# Nanobody design against an archaeal transcriptional regulator

The target was a transcriptional regulator from Archaea, possibly a single domain of it.

Target sequence: MDGANNGKMQEERYAIDERRQVVDKILNALADKYNRLILTSTIDEPKSALQISKEHGIPASTVYRKLHMLEKDGLIKVDGSVIDNGKRYYLYKSNIKAINIIFTMNTLKVDVILNKDMKRSAYW

Starting nanobody, numbered sequentially along the chain: QVQLVESGGGLVQAGGSLRLSCTASGRTFSDYIMAWFRQAPGKERDRVSAIRLSGSDTWYHDSVKGRFTISRDNAKNTVYLQMNSLKPEDTAVYYCAAGESPIFFTEANVDYWGQGTQVTVSS

Computed backbone of the complex, before any changes:
Amino acid sequence: MDGANNGKMQEERYAIDERRQVVDKILNALADKYNRLILTSTIDEPKSALQISKEHGIPASTVYRKLHMLEKDGLIKVDGSVIDNGKRYYLYKSNIKAINIIFTMNTLKVDVILNKDMKRSAYW
Amino acid sequence: QVQLVESGGGLVQAGGSLRLSCTASGRTFSDYIMAWFRQAPGKERDRVSAIRLSGSDTWYHDSVKGRFTISRDNAKNTVYLQMNSLKPEDTAVYYCAAGESPIFFTEANVDYWGQGTQVTVSS
């Protein structure tokens, strides 16, 4: 299974400059274990809120709330939908693959490794 | 609540220039990333340019790089789009947009939209 090298021809890094004033949002998002579970479980495959809830034992209402906040900050996106018994369920996929944090006496640097399809989205 | 009002649109000949303005009322303007979107007839709304709080962190769609310049004046709660070397393809309704400092700003997480101002570029 050497797919990592074949699937990663070019990874986009997005350095979070402190002047952007979003570093705390990154740190706060990662401090929440449900956010980490939701993001990691949706890197490779889009998933519905109900699927995420079932897979991780998280109440569905909590998953919907976390997804709303993650989408508002641009960390996750809707990537399709499915219809089941006449109901539409949106599928969510992480916009990020990894985050590097370097904290020193003089520095707090955050680098985001973007998921492959994030290249087609606006970055700001 | 924030209200965004665009102005400065109009009819201009190809090769000409226009300057769009968007003034925000309500909460502190400096807390927002500001952006311009545009929508041509029969097409989806598309990203044009964005500017973050400091004014030095800007983004431009490839189709407008080198021709359009975004700037902001936080004291006047106003964002500007200077449009030079205009082409008929730039004809669209231009919308001002604001986001509450998302990590990644996309159309899906715009918090406030303006009403739009028409720009028409004739041959």

All structures and binding outcomes here were computed, not measured.

## Round 1: A108Q

Set against the starting design, the A108Q variant showed superior predicted binding. In the binder's CDR3, A108 had only grazed target E71. Glutamine, longer and polar, hydrogen-bonded to the backbone of V78 in a target strand. That new anchor probably explained the gain, and the mutation was carried forward.

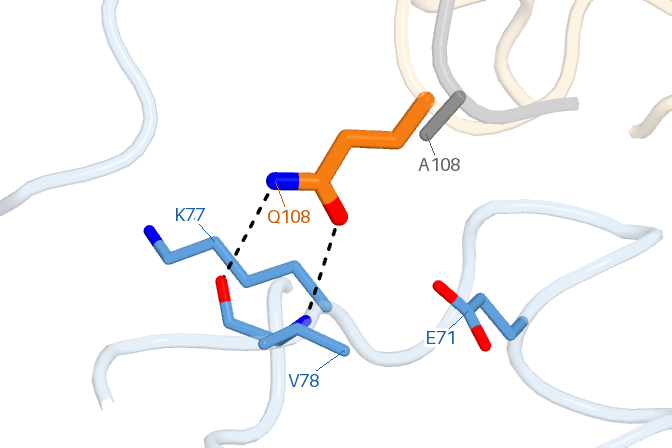
A108Q is shown with target E71, K77 and V78, with the old side chain gray, the new one orange and target residues blue. Only one of the repeated predictions is pictured each time, with dashes for its possible hydrogen bonds; the description keeps to bonds found in a majority of the models.

## Round 2: E100R, P102L, F104L, F105G

Together, E100R, P102L, F104L and F105G made a far looser predicted binder than the best design so far, with no reliable pose. In CDR3, P102 had rested on target D73, while F104 paired backbones with D73 and packed against G74, L75, V112, L114, M118 and Y123. Binder E100 and F105 had made only glancing contact. Removing a proline and adding a glycine may have loosened the loop, but no mutation could be singled out.

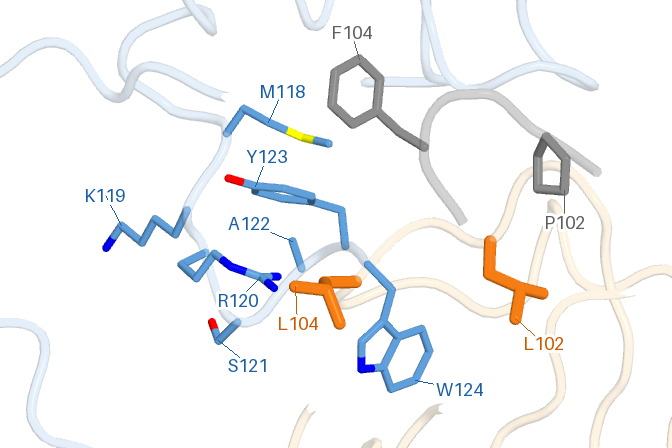
F104L and P102L are overlaid on the earlier pose, beside target M118 through W124.

## Round 3: F105G, N109R

The sequence containing F105G and N109R was predicted to bind much more loosely, and its placement was uncertain. In CDR3, F105 had just brushed target A122, but N109 had packed on target K72 and hydrogen-bonded to its backbone. A long, positive arginine might fit poorly beside that lysine, though the glycine could also have unsettled the loop.

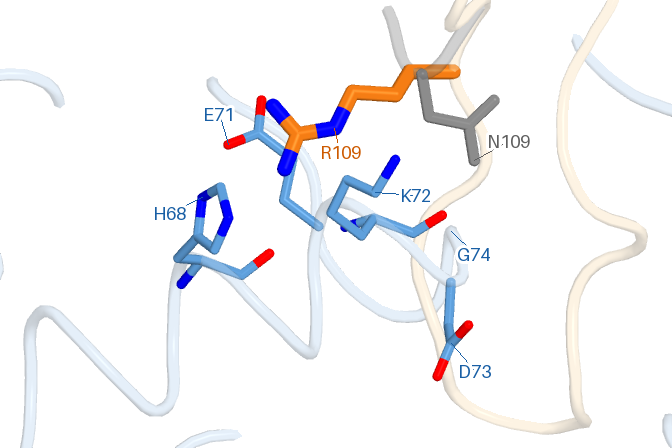
N109R is overlaid on the earlier pose, with target H68 and E71 through G74.

## Round 4: I103L

Against the best design so far, I103L gave greatly inferior computed binding. The CDR3 isoleucine had nestled against target K25, I26, D73 and L75, pairing backbones with D73. Leucine kept all of this and added target V22. In CDR2, R52 gained contact with target W124, and S54 with Y14 and E18. The contacts did not explain the decline.

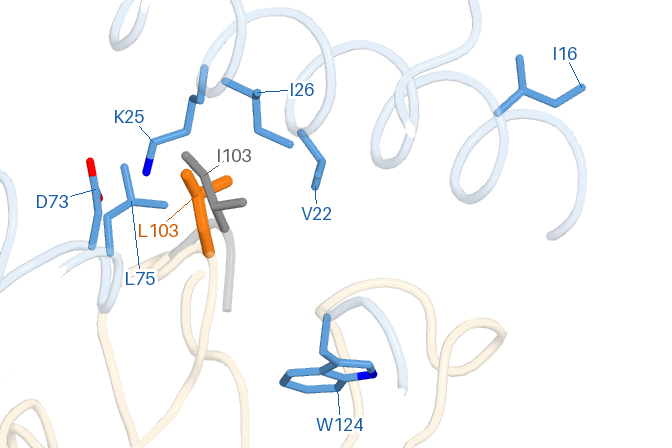
I103L is shown with target I16, V22, K25, I26, D73, L75 and W124.

## Round 5: S56T, S101N, F104Y, N109H

Combining S56T, S101N, F104Y and N109H yielded a much weaker binder in the prediction, without a dependable pose. S56 in CDR2 had been marginal, but the CDR3 residues had all been engaged: S101 with target K25 through its own backbone, F104 with the hydrophobic patch around target L75, and N109 with target K72. A hydroxyl in that patch or a ring replacing the asparagine could have been costly.

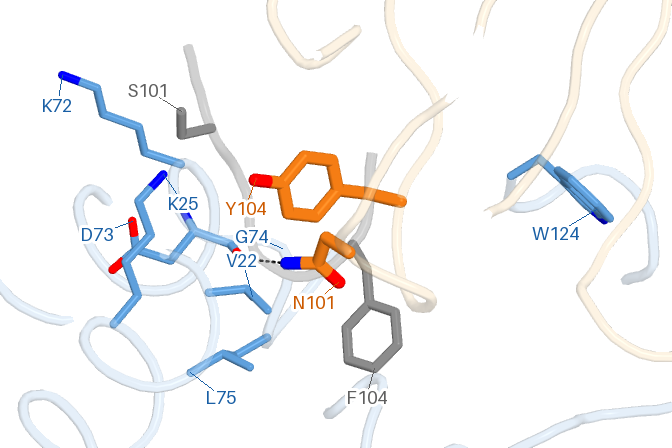
F104Y and S101N are shown with target V22, K25, K72 through L75 and W124.

## Round 6: Q108L, N109Y

With Q108L and N109Y, the nanobody was expected to bind far more loosely, and no convincing pose emerged. The original CDR3 amides had hydrogen-bonded to the target backbone at V78 and K72, respectively. Leucine cannot make such a bond, and tyrosine holds its hydroxyl much farther out, so both anchors were probably lost.

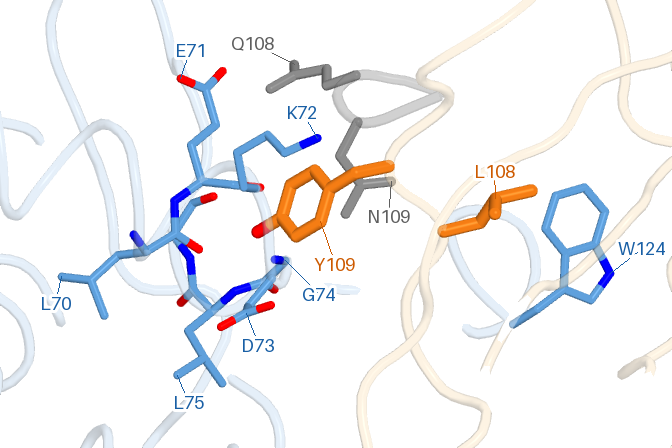
N109Y and Q108L are overlaid on the earlier pose, with target L70 through I76 and W124.

## Round 7: L53M, F104Y

The L53M and F104Y variant fell far below the best design so far in predicted binding and could not be placed reliably. L53 in CDR2 had lacked any lasting target contact, whereas F104 had lain against target L75, V112 and L114. This made the polar tyrosine hydroxyl the likelier cause, although it was not tested alone.

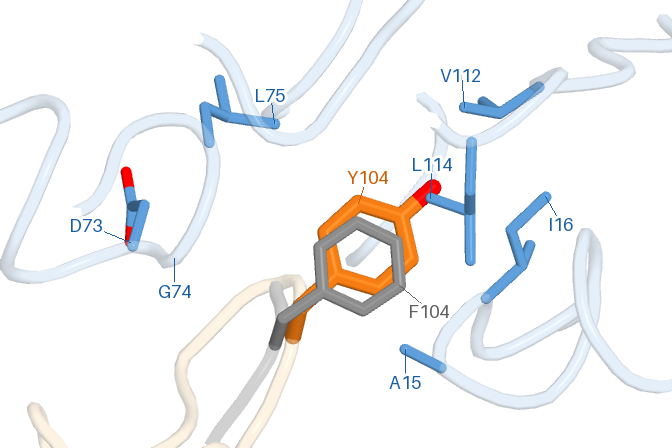
F104Y is shown with target A15, I16, D73 through L75, V112 and L114.

## Round 8: D111S

D111S produced a looser predicted binder than the best design so far. The CDR3 aspartate had formed a salt bridge with target K72, whereas the short, neutral serine made no persistent contact. Binder R52 picked up target W124, but this apparently did not offset the lost charge pairing.

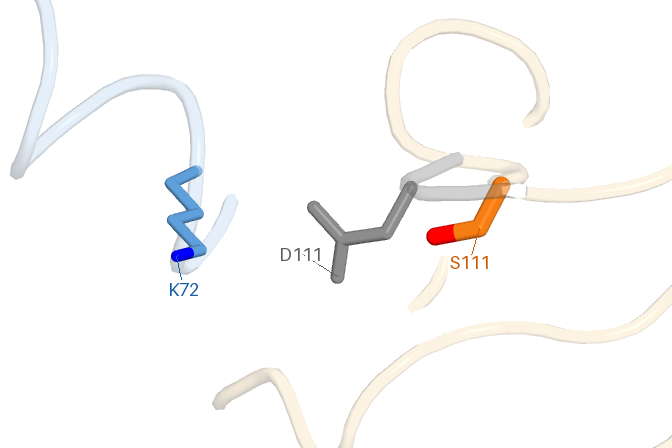
D111S is shown with target K72.

## Round 9: Q108I

The sequence containing Q108I bound much more loosely in the model, with no trustworthy pose. Isoleucine could not supply the glutamine's hydrogen bond to the backbone of target V78. The starting alanine had also lacked that bond yet held a pose, so branched hydrophobic bulk probably imposed a further cost.

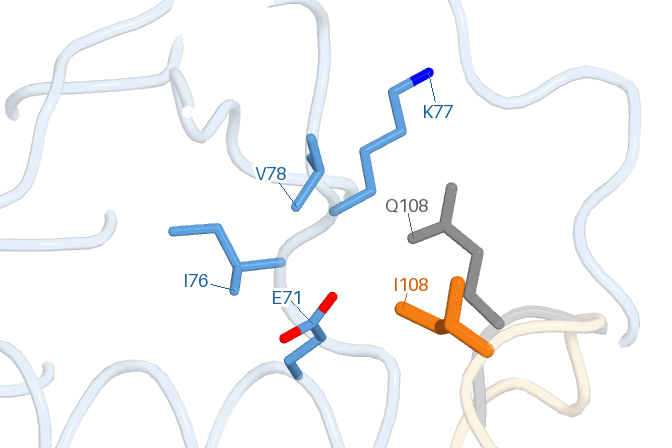
Q108I is shown with target E71, I76, K77 and V78.

## Round 10: L53W, S101K, I103L, F105V

Compared with the best design so far, the variant with L53W, S101K, I103L and F105V showed superior predicted binding, and all four mutations were kept. The pose shifted. Where binder L53 had made no stable contact, tryptophan spread across Y14, E18, Q21 and V22 of a target helix, and its backbone hydrogen-bonded to E18. Binder K101 bonded to target Q21, replacing the serine's backbone bond to K25. Binder L103 kept the isoleucine's contacts and added target V22, while V105 gave up a faint touch on target A122.

Binder S30, R52 and S54 also engaged the helix, while D111 lost its salt bridge to target K72. Broader coverage of the helix plausibly outweighed that loss, but no single mutation could take the credit. I103L had been harmful alone, so its effect seemed to depend on context.

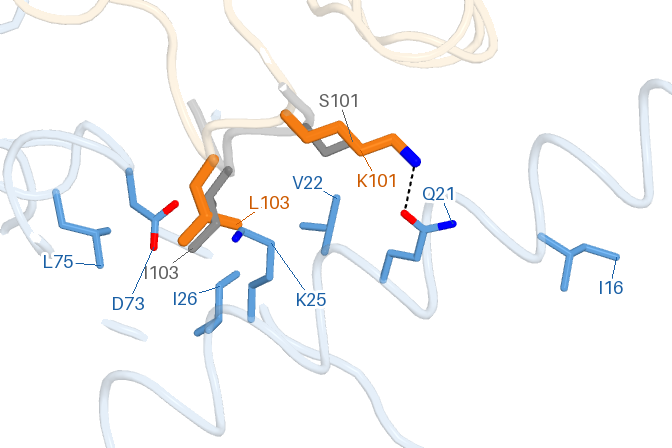
I103L and S101K are shown with target I16, Q21, V22, K25, I26, D73 and L75.

## Round 11: P102G

P102G made a weaker predicted binder than the best design so far. The CDR3 proline had packed on target D73, while glycine only skimmed K25 and D73. Binder N109 also stopped packing on target K72. Proline probably both supplied contact surface and held the loop in shape.

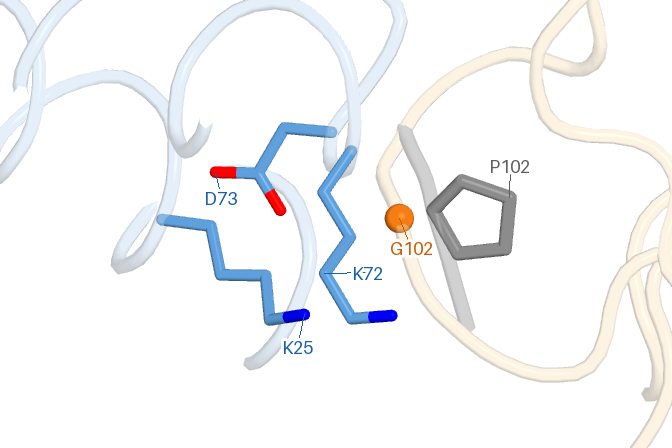
P102G is shown with target K25, K72 and D73.

## Round 12: T58V, F104I

The sequence containing T58V and F104I was predicted to bind more tightly and became the best design so far. In CDR2, T58 had grazed target W124, and valine made no regular contact. In CDR3, I104 retained the backbone pairing with target D73 and the packing on G74, but gave up the phenylalanine's contacts with L75, V112, L114 and W124. Binder T106 now rested on target K77. The smaller residue may have let the loop settle toward that strand, though the two mutations were not separated.

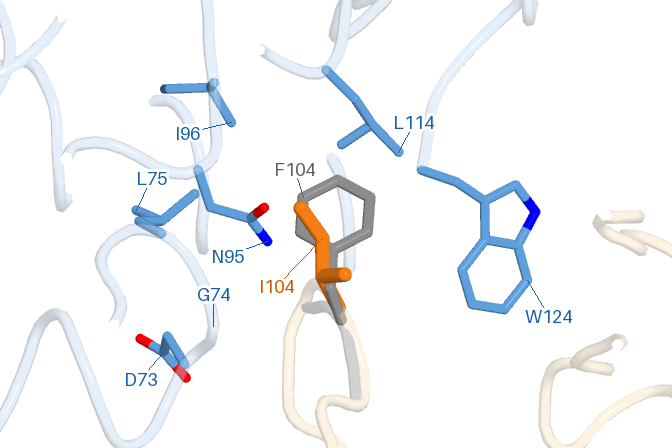
F104I is shown with target D73 through L75, N95, I96, L114 and W124.

## Round 13: R52P, W53Y, D57E, Q108H

Set against the best design so far, the R52P, W53Y, D57E and Q108H variant was far inferior in computed binding. In CDR2, P52 lost the arginine's contact with target V22, and Y53 lost the tryptophan's packing on E18 and Q21. In CDR3, H108 lacked the glutamine's bond to target V78 and its packing on K77. Binder S54 and S56 also lost interactions with target E18, and T106 left K77.

Binder E57 formed a salt bridge with target R19, unlike the peripheral aspartate, and K101 gained a backbone bond to target K25. These gains apparently could not offset the losses on both helix and strand.

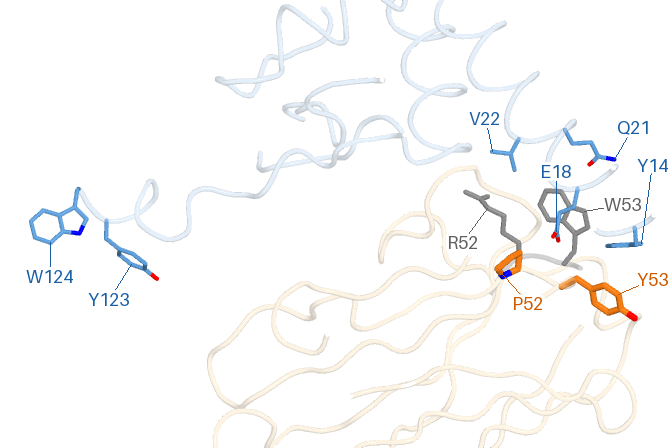
W53Y and R52P are shown with target Y14, E18, Q21, V22, Y123 and W124.

## Round 14: R52Q, S54D, T106S, N109S

R52Q, S54D, T106S and N109S together gave a much looser predicted binder with no settled pose. In CDR2, R52 had packed on target E18 and V22, and S54 had hydrogen-bonded to E18, so the changes removed a positive charge and added a negative one beside a glutamate. In CDR3, the serines shortened side chains that had reached target K77 and K72. Repulsion and lost contact were both plausible causes.

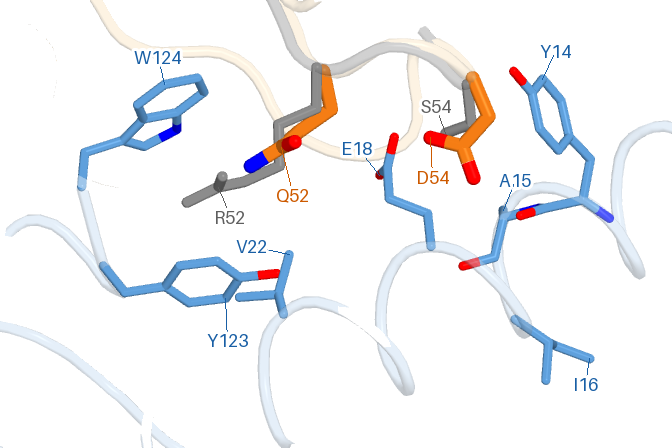
S54D and R52Q are overlaid on the earlier pose, with target Y14 through I16, E18, V22, Y123 and W124.

## Round 15: D57G

With D57G, the nanobody was expected to bind much more loosely. Both aspartate and glycine made only slight contact with target E18, yet binder T106 and Q108 lost their packing on target K77 and V78, respectively. A CDR2 change affecting CDR3 suggested an indirect role in positioning the loops.

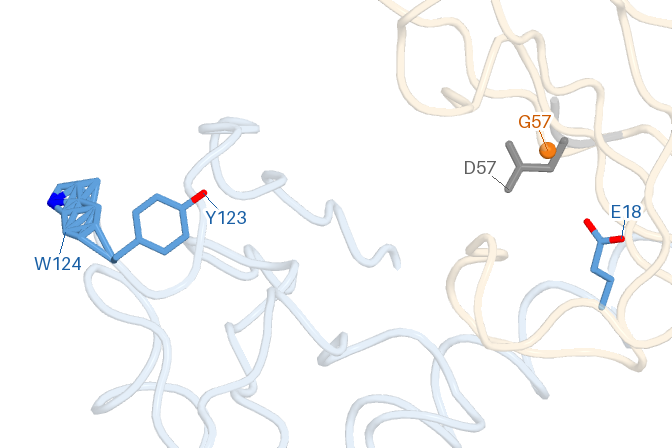
D57G is shown with target E18, Y123 and W124.

## Round 16: Q108I

Retested on the best design so far, Q108I gave greatly inferior predicted binding and no credible pose. Here the glutamine had packed on target K77 and V78 as well as bonding to the V78 backbone. The repeated result suggested that this strand needed a polar partner that hydrophobic bulk could not replace.

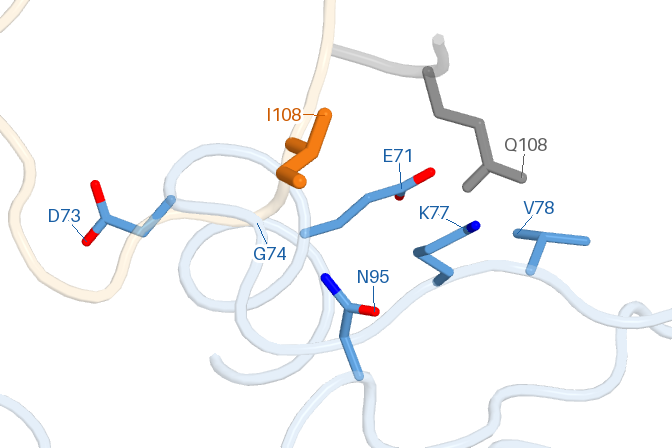
Q108I is overlaid on the earlier pose, with target E71, D73, G74, K77, V78 and N95.

## Round 17: D57R

D57R yielded a looser predicted binder than the best design so far. Like the CDR2 aspartate, arginine only brushed target E18, so the opposite charge brought no salt bridge. Binder T106 lost target K77, as in every variant at position 57, again suggesting an indirect structural role.

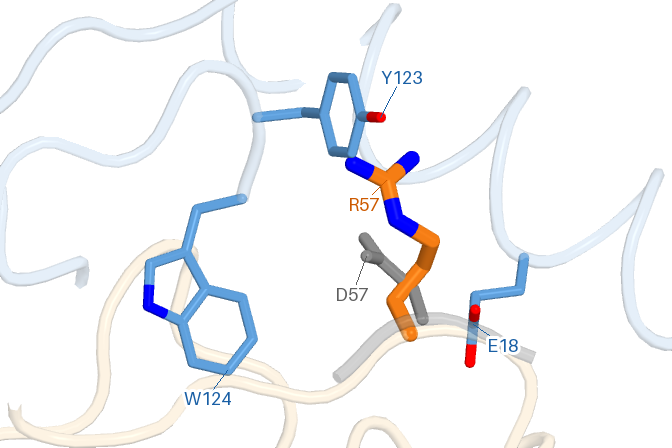
D57R is shown with target E18, Y123 and W124.

## The best design and what the target favors

The best design overall came from round 12 and carried L53W, T58V, S101K, I103L, F104I, F105V and A108Q. Its predicted binding was far better than that of the start, and its interface was modelled with confidence.

Final sequence: QVQLVESGGGLVQAGGSLRLSCTASGRTFSDYIMAWFRQAPGKERDRVSAIRWSGSDVWYHDSVKGRFTISRDNAKNTVYLQMNSLKPEDTAVYYCAAGEKPLIVTEQNVDYWGQGTQVTVSS

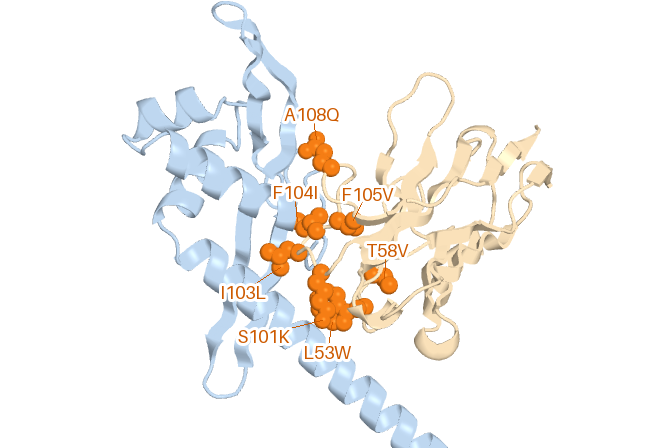
The final complex is shown with the target pale blue, the binder pale orange and side chains that differ from the start as orange spheres.

The predictions favored a binder spanning the target's Y14–I26 helical region and its K72–V78 stretch, with less reliance on the terminal W124 than at the start. On the helix, the preferred binder combined a large aromatic at 53 with R52, serines at 54 and 56 bonding to target E18, and K101 reaching target Q21. Most of this evidence came from grouped mutations.

In CDR3, the predictions favored a rigid P102, followed by aliphatic residues at 103 and 104 whose backbones paired with target D73. Binder T106 rested on target K77, and the amides of Q108 and N109 bonded to the target backbone at V78 and K72. Support was clearest for Q108, since N109 was never changed alone.

Single mutations argued against isoleucine at binder position 108, glycine at 102, replacing D57, and removing D111 while it paired with target K72. Grouped mutations cautioned more tentatively against tyrosine at 104, glycine at 105 and an acidic residue at 54, beside target E18.